Scientist: An arginine on a target loop stands out at this site, with acidic binder side chains gathered around it. The target is an NTF2 fold immunity protein domain-containing protein from Pseudomonadota.

Its sequence is: MFAKDVFICFMNEMYEWESYAIDIGLVDNIEKHRKIVKNIFNKYCTSKDRKRGKPNILSASAISNYDLSTQPIYNIEDKDKKLIIYTKQTNKAENNFRYTLILRNGKWLIDKKEISYDDGENWEKSIL

The starting 76-residue minibinder is: GVYVGLLNSEETGEEYFSIFVTTDDHPLVFVMDVDGDPEAVLEELKNSMPPEEAEEIYAEVLRQMEEVEAAAAAAQ

Predicted starting complex, target first:
């Protein structure tokens, strides 16, 4: 599976989960939601202790940060064992995100997300 | 507004914060273990709004988390 496909699949599965969580209620089904999100992260992301991120903390918003139709890819930097995907929100915030994928044991995995408030001049860590 | 509650998982018995941030156009819901790092809420808010607004909401989240914990302790 190519790195770009891994990223797209992750975003789509997270968007589907988030929509489901909003529909049935995140709070009422916590352990079910934690299991679903853990399985998605195990599939597409590096094995990290994401204490500030999912699945340790669950969140859902009606205005999704996983919806690629409102956060399209505008650039991809391809390195040998590293790929960086850039997206930009089409909403009024117009934040830029970048996602670093790494090749590990023959599998492309998402390692981190970063945010820029100034159109890519400065980057800060962000939560997947 | 900001609405923080404590709840228990029926499956594990563990306590969780439920954090609901409501605006007309931008409701956010968080679920977090009571020993979780609340700065995760701030980082997620910053993805959705200007940093200054996120900081104001975060301060209210922290205040309410202390209130619900104090209320739970007093009821013990």
């Amino acid at each position: 599976m190519f790195a770009k496909d891994v990223f797209i699949c992750f975003m789509n599965e997270m968007y589907e989960w988030e929509s489901y969580a909003i529909d049935i209620g995140l709070v009422d089904n916590i352990e079910k939601h934690r299991k679903i999100v853990k399985n998605i992260f195990n599939k597409y992301c590096t094995s990290k202790d994401r204490k500030r991120g999912k699945p340790n903390i669950l969140s859902a918003s009606a205005i999704s940060n996983y919806d690629l139709s409102t956060q399209p890819i505008y650039n991809i930097e391809d390195k040998d064992k590293k790929l960086i995907i850039y997206t930009k929100q089409t909403n009024k915030a117009e934040n830029n995100f970048r996602y670093t994928l790494i090749l590990r044991n023959g599998k492309w995995l998402i390692d981190k997300k970063e945010i820029s408030y100034d159109d890519g001049e400065n980057w800060e860590k962000s939560i997947l | 507004g900001v609405y923080v509650g404590l709840l228990n998982s029926e499956e594990t018995g563990e306590e969780y914060f439920s954090i609901f941030v409501t605006t007309d156009d931008h409701p956010l819901v968080f679920v977090m273990d009571v020993d979780g790092d609340p700065e995760a809420v701030l980082e997620e808010l910053k993805n959705s709004m200007p940093p200054e607004e996120a900081e104001e909401i975060y301060a209210e989240v922290l205040r309410q988390m202390e209130e619900v914990e104090a209320a739970a302790a007093a009821a013990q």

Colleague: That is the target's Arg52. Nearby, the binder's third strand pairs with target Leu58 and Ala60. Every structure and binding outcome here is computed, not measured.

Scientist: Does binding survive S48H in the binder's first helix?

Colleague: Yes, and it is predicted to improve. Ser48 only grazes target Asn65, whereas histidine hydrogen-bonds to it, probably thanks to its longer reach. Binder Asn47's backbone also bonds to Asn65, though binder Glu44 loses its bond to target Ser59. This candidate becomes the current lead.

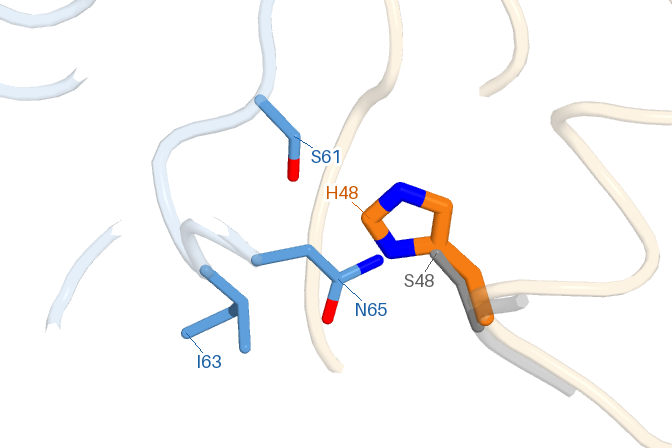
S48H with target Ser61, Ile63 and Asn65, the old side chain gray, the new orange and target residues blue. Each close-up shows one of several predicted models, with close polar atoms joined by dashes; the text counts only contacts that most of the models share.

Scientist: Is D35E a favourable substitution?

Colleague: It is predicted to be neutral. Neither acid makes a lasting target contact from this loop, and the lead keeps Asp35.

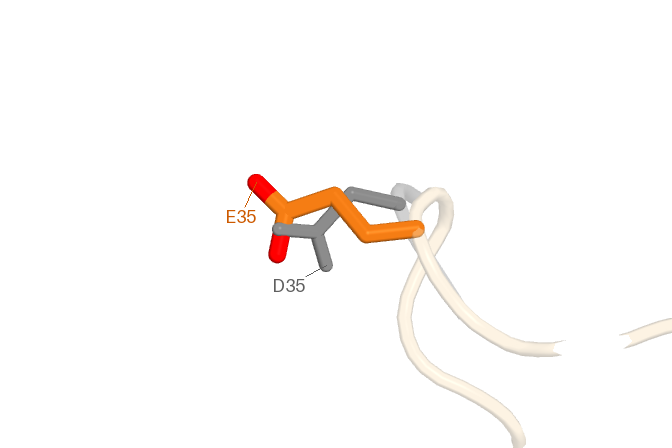
D35E, with no target residue near enough to draw.

Scientist: What is the net effect of P51V?

Colleague: None is predicted. Proline and valine, both small and nonpolar, rest against target Tyr117 from the second helix. Pro51 stays.

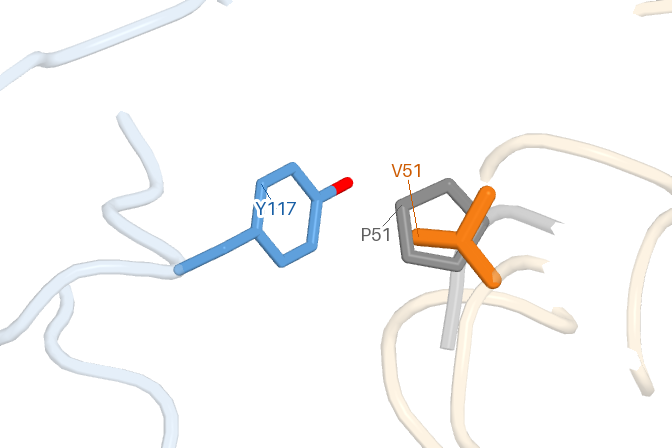
P51V beside target Tyr117.

Scientist: Does binding survive Y16W, D37E and E44Q together?

Colleague: Yes, intact in the prediction, so the lead stands. On the second strand, tryptophan still covers target Ile30 but lacks tyrosine's hydrogen bond to the Val27 backbone. The longer loop acid keeps the salt bridge to target Arg52, while glutamine hydrogen-bonds to target Ser59 and touches Ile127.

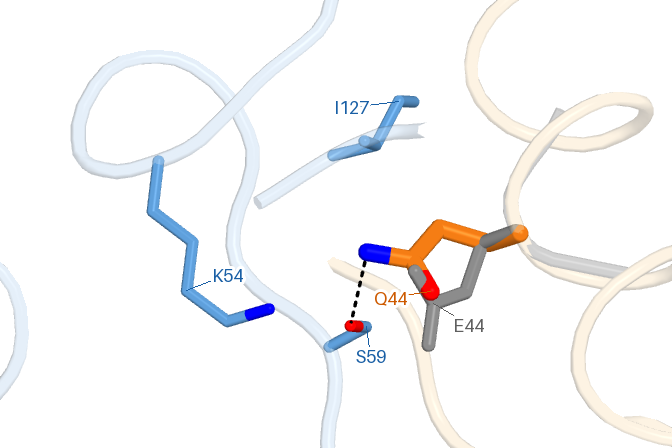
E44Q with target Lys54, Ser59 and Ile127.

Scientist: Is N47Q with H48D favourable?

Colleague: Yes, predicted binding improves, and both join the lead. Like asparagine, Gln47 meets target Phe97 and Ser126, but it also hydrogen-bonds to Lys113 and the Ile127 backbone, while its own backbone switches from target Asn65 to Gln89 and Asn95. Asp48 keeps the Asn65 bond and adds a salt bridge to target Lys92. Extra reach and complementary charge may both contribute.

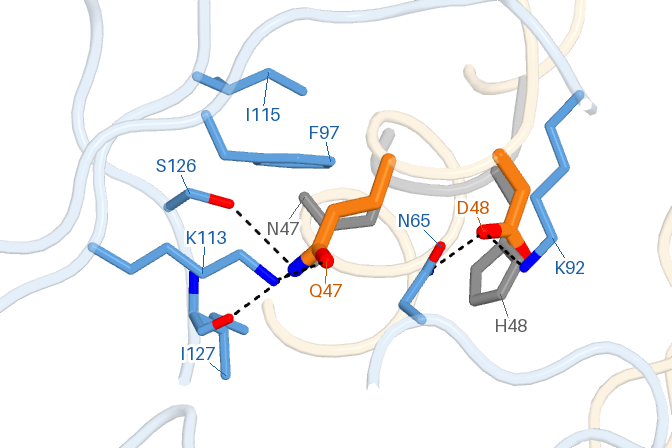
N47Q and H48D with target Asn65, Lys92, Phe97, Lys113 and Ser126.

Scientist: What is the net effect of S9D, V31Q and E44S?

Colleague: A net loss in predicted binding, so none is kept. Asp9, on the first strand, brings negative charge near target Glu31. Gln31 retains valine's contacts but puts a polar amide against the target's hydrophobic Leu26, Val27 and Ile30. Short Ser44 gives up the bonds glutamate now makes to target Lys54 and Ser59. Any of these could be responsible.

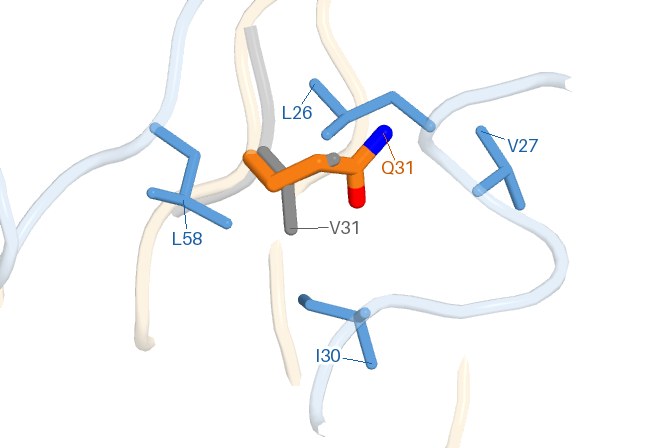
V31Q with target Leu26, Val27, Ile30 and Leu58.

Scientist: Does binding withstand E39R and E43L in the first helix?

Colleague: Yes, it is modelled as intact, and the lead is unchanged. Arg39 replaces a salt bridge to target Arg52 with a like charge. Leu43 keeps touching target Ile127 and adds packing against Arg52, while binder Lys46 pairs with target Glu124, perhaps compensating.

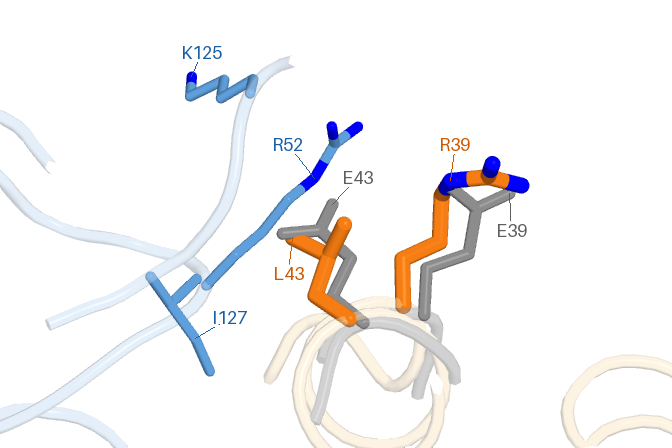
E39R and E43L with target Arg52, Lys125 and Ile127.

Scientist: Are P27E and V31M favourable in the third strand?

Colleague: No, predicted binding is far weaker, and both are dropped. Glu27 loses proline's contacts with target Ser61 and Ile63. The binder shifts: Met31 pairs with target Ala60 instead of Leu58, and binder Val29 moves along to target Ala62. Methionine may be too long for valine's place, though losing proline could also matter.

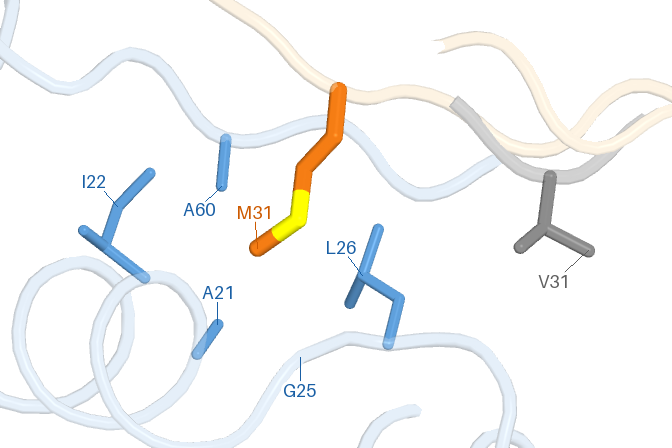
V31M with target Ala21, Ile22, Gly25, Leu26 and Ala60, the old binder overlaid on the new pose.

Scientist: What is the net effect of E44W with Q47N?

Colleague: A predicted loss, so the lead stands. Tryptophan lies against target Ser59 and Ile127 but forfeits glutamate's Lys54 salt bridge and Ser59 hydrogen bond. The shorter Asn47 no longer bonds to target Lys113, Asn95 or Ile127. Added bulk apparently cannot replace these polar links.

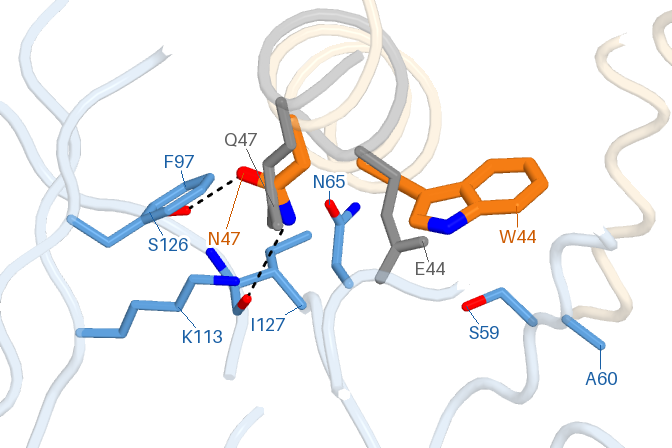
E44W and Q47N with target Ser59, Phe97, Lys113, Ser126 and Ile127.

Scientist: Does binding survive P27H and V29W?

Colleague: Yes, with no predicted change, and neither is adopted. Trp29 keeps valine's backbone pairing with target Ala60 and lies over Gly25 and Leu26. His27 trades proline's contacts for backbone pairing with target Ala62. Preserved strand alignment may explain the tolerance.

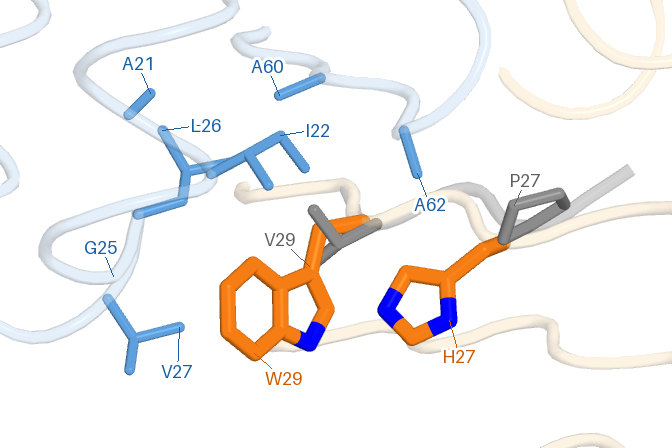
P27H and V29W with target Gly25, Leu26, Ala60 and Ala62.

Scientist: Is combining E39R, A40G and E44D favourable?

Colleague: Yes, it is computed to be, and this candidate becomes the current lead. Asp44 keeps the hydrogen bond to target Ser59 and meets Ile127, but loses the Lys54 bridge. Arg39 gives up its bridge to target Arg52, and Gly40 loses most of alanine's packing on target Arg52 and Ile57. Binder Val31 gains packing on target Leu58, yet the contacts do not readily explain the improvement.

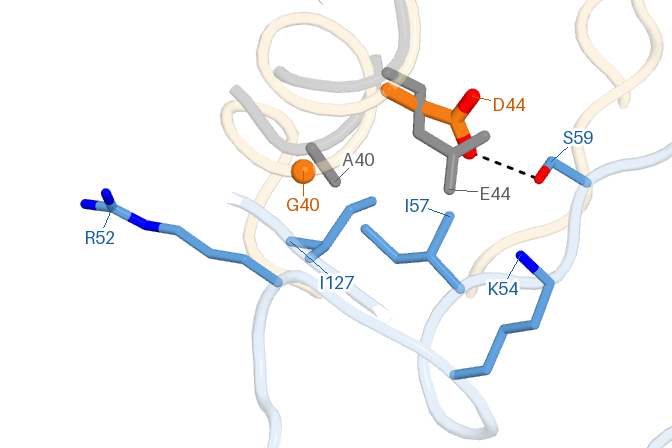
A40G and E44D with target Arg52, Lys54, Ile57, Ser59 and Ile127.

Scientist: What is the net effect of F30E and V31T?

Colleague: A large predicted loss, so both are discarded. In the lead, Phe30 covers target Ser59, and Val31 nestles among target Leu26, Val27, Ile30 and Leu58. Their replacements only skim the surface, and the backbone pairing with Leu58 disappears. This stretch probably needs nonpolar side chains to stay seated.

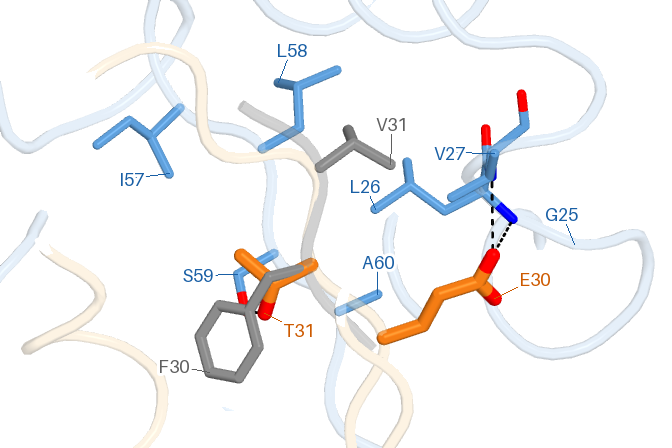
F30E and V31T with target Leu26, Val27, Ile57, Leu58 and Ser59.

Scientist: Does binding survive Y16F with E43L?

Colleague: Yes, it is expected to stay level, leaving the lead as it is. Without the hydroxyl, Phe16 loses the bond to target Val27's backbone but contacts Val27 and Ile30. Leu43 removes an acid near target Glu124 and reaches Arg52, while binder Gln47 loses its bonds to target Ser126 and Ile127. These effects may cancel.

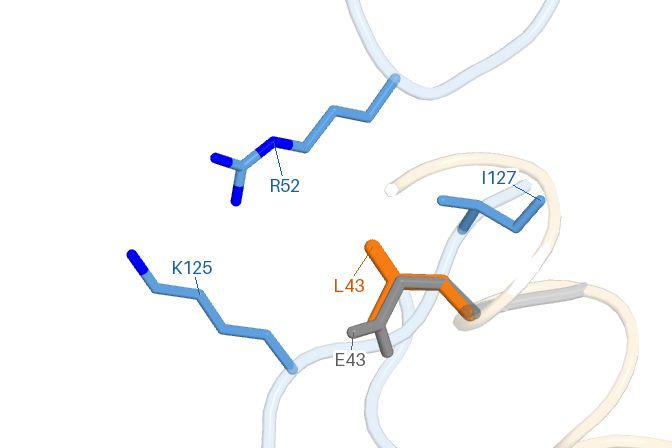
E43L with target Arg52, Lys125 and Ile127.

Scientist: Are S9H and S18F favourable?

Colleague: Neither favourable nor harmful in the prediction, so both serines stay. His9 leans on target Glu31 where serine makes a hydrogen bond. Phe18, on the second strand, meets target Val27 just as serine does, its ring finding no new partner.

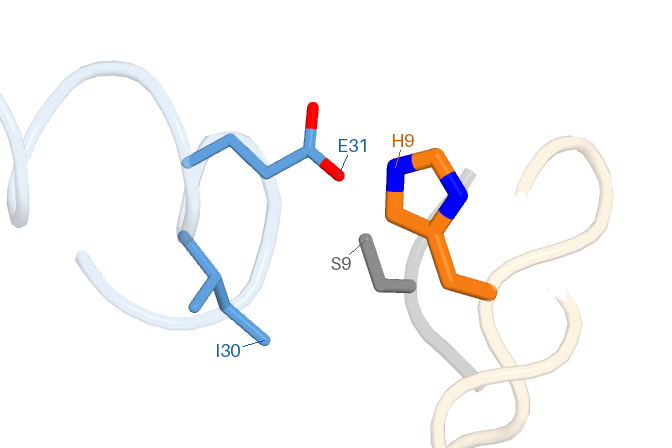
S9H beside target Ile30 and Glu31.

Scientist: What is the net effect of E43D and K46R?

Colleague: No net effect is predicted, and neither is kept. Asp43 gains a salt bridge to target Arg52. Arg46 preserves lysine's bridge to target Glu124 and adds a hydrogen bond to Tyr117. The contacts leave the lack of benefit unexplained.

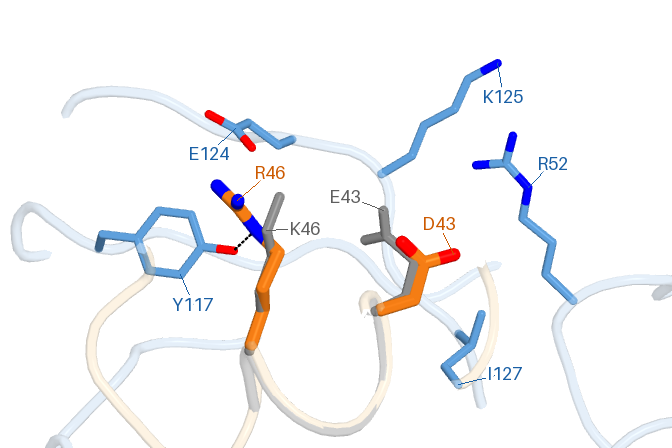
E43D and K46R with target Arg52, Tyr117, Glu124 and Ile127.

Scientist: Does binding survive F30Q and D48Y intact?

Colleague: No, it is predicted to weaken, and the lead stands. Gln30 still lies on target Ser59 but offers less nonpolar surface. Tyr48 rests on target Ser61, abandoning aspartate's links to Asn65 and Lys92. Either change could account for the loss.

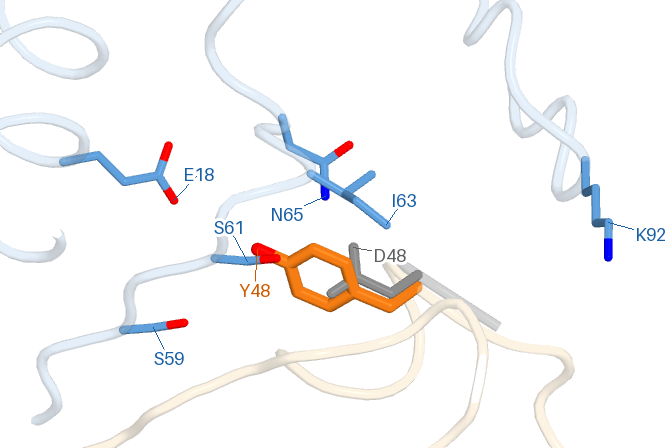
D48Y with target Ser61, Asn65 and Lys92.

Scientist: Is E43R with K46Q favourable?

Colleague: It is modelled as neutral, so neither is adopted. Arg43 packs against target Lys125 as well as Ile127, but brings positive charge near Lys125 and Arg52. Uncharged Gln46 loses the bridge to target Glu124 while retaining Asn95 and Tyr117. Charge seems to matter little at these positions.

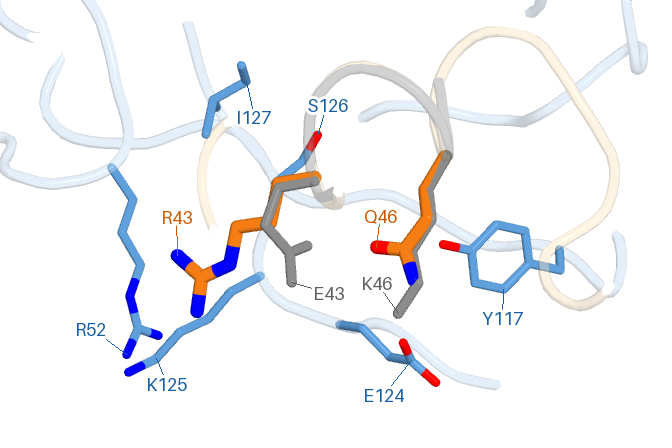
E43R and K46Q with target Arg52, Tyr117, Glu124, Lys125 and Ile127.

Scientist: Which candidate is best overall?

Colleague: The one carrying E39R, A40G, E44D, N47Q and S48D relative to the start. Its predicted binding is far better, and its interface is modelled with confidence.

Its sequence is: GVYVGLLNSEETGEEYFSIFVTTDDHPLVFVMDVDGDPRGVLEDLKQDMPPEEAEEIYAEVLRQMEEVEAAAAAAQ

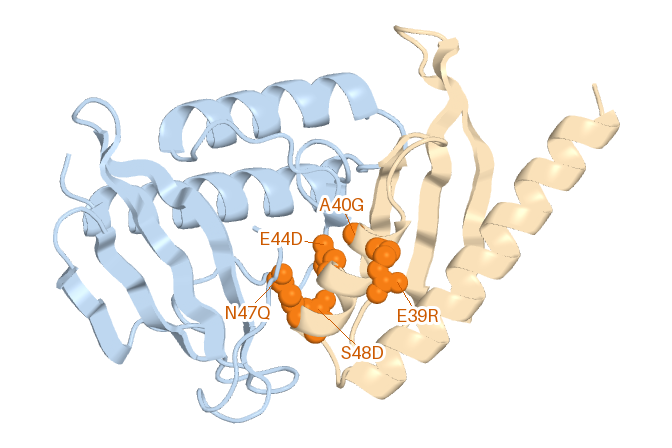
The final complex, target pale blue and binder pale orange, with side chains that differ from the start as orange spheres.

Scientist: So what does this target want from a binder?

Colleague: The predictions favour a strand paired with target Leu58 and Ala60, carrying nonpolar Phe30 over target Ser59 and compact Val31 against target Leu26, Val27 and Ile30. On the binder's first helix, they favour an acid at 44 bonding to target Ser59, glutamine at 47 reaching target Lys113 and Ser126, and aspartate at 48 meeting target Asn65 and Lys92. Binder positions 16, 35, 43, 46 and 51 tolerate the replacements tried.

Most substitutions come in groups, so individual roles remain inferences. With that caution, the predictions argue against polar residues at binder position 30, polar or long ones at 31, and trading the helix's hydrogen bonds and charge pairs at 44 and 48 for aromatic bulk.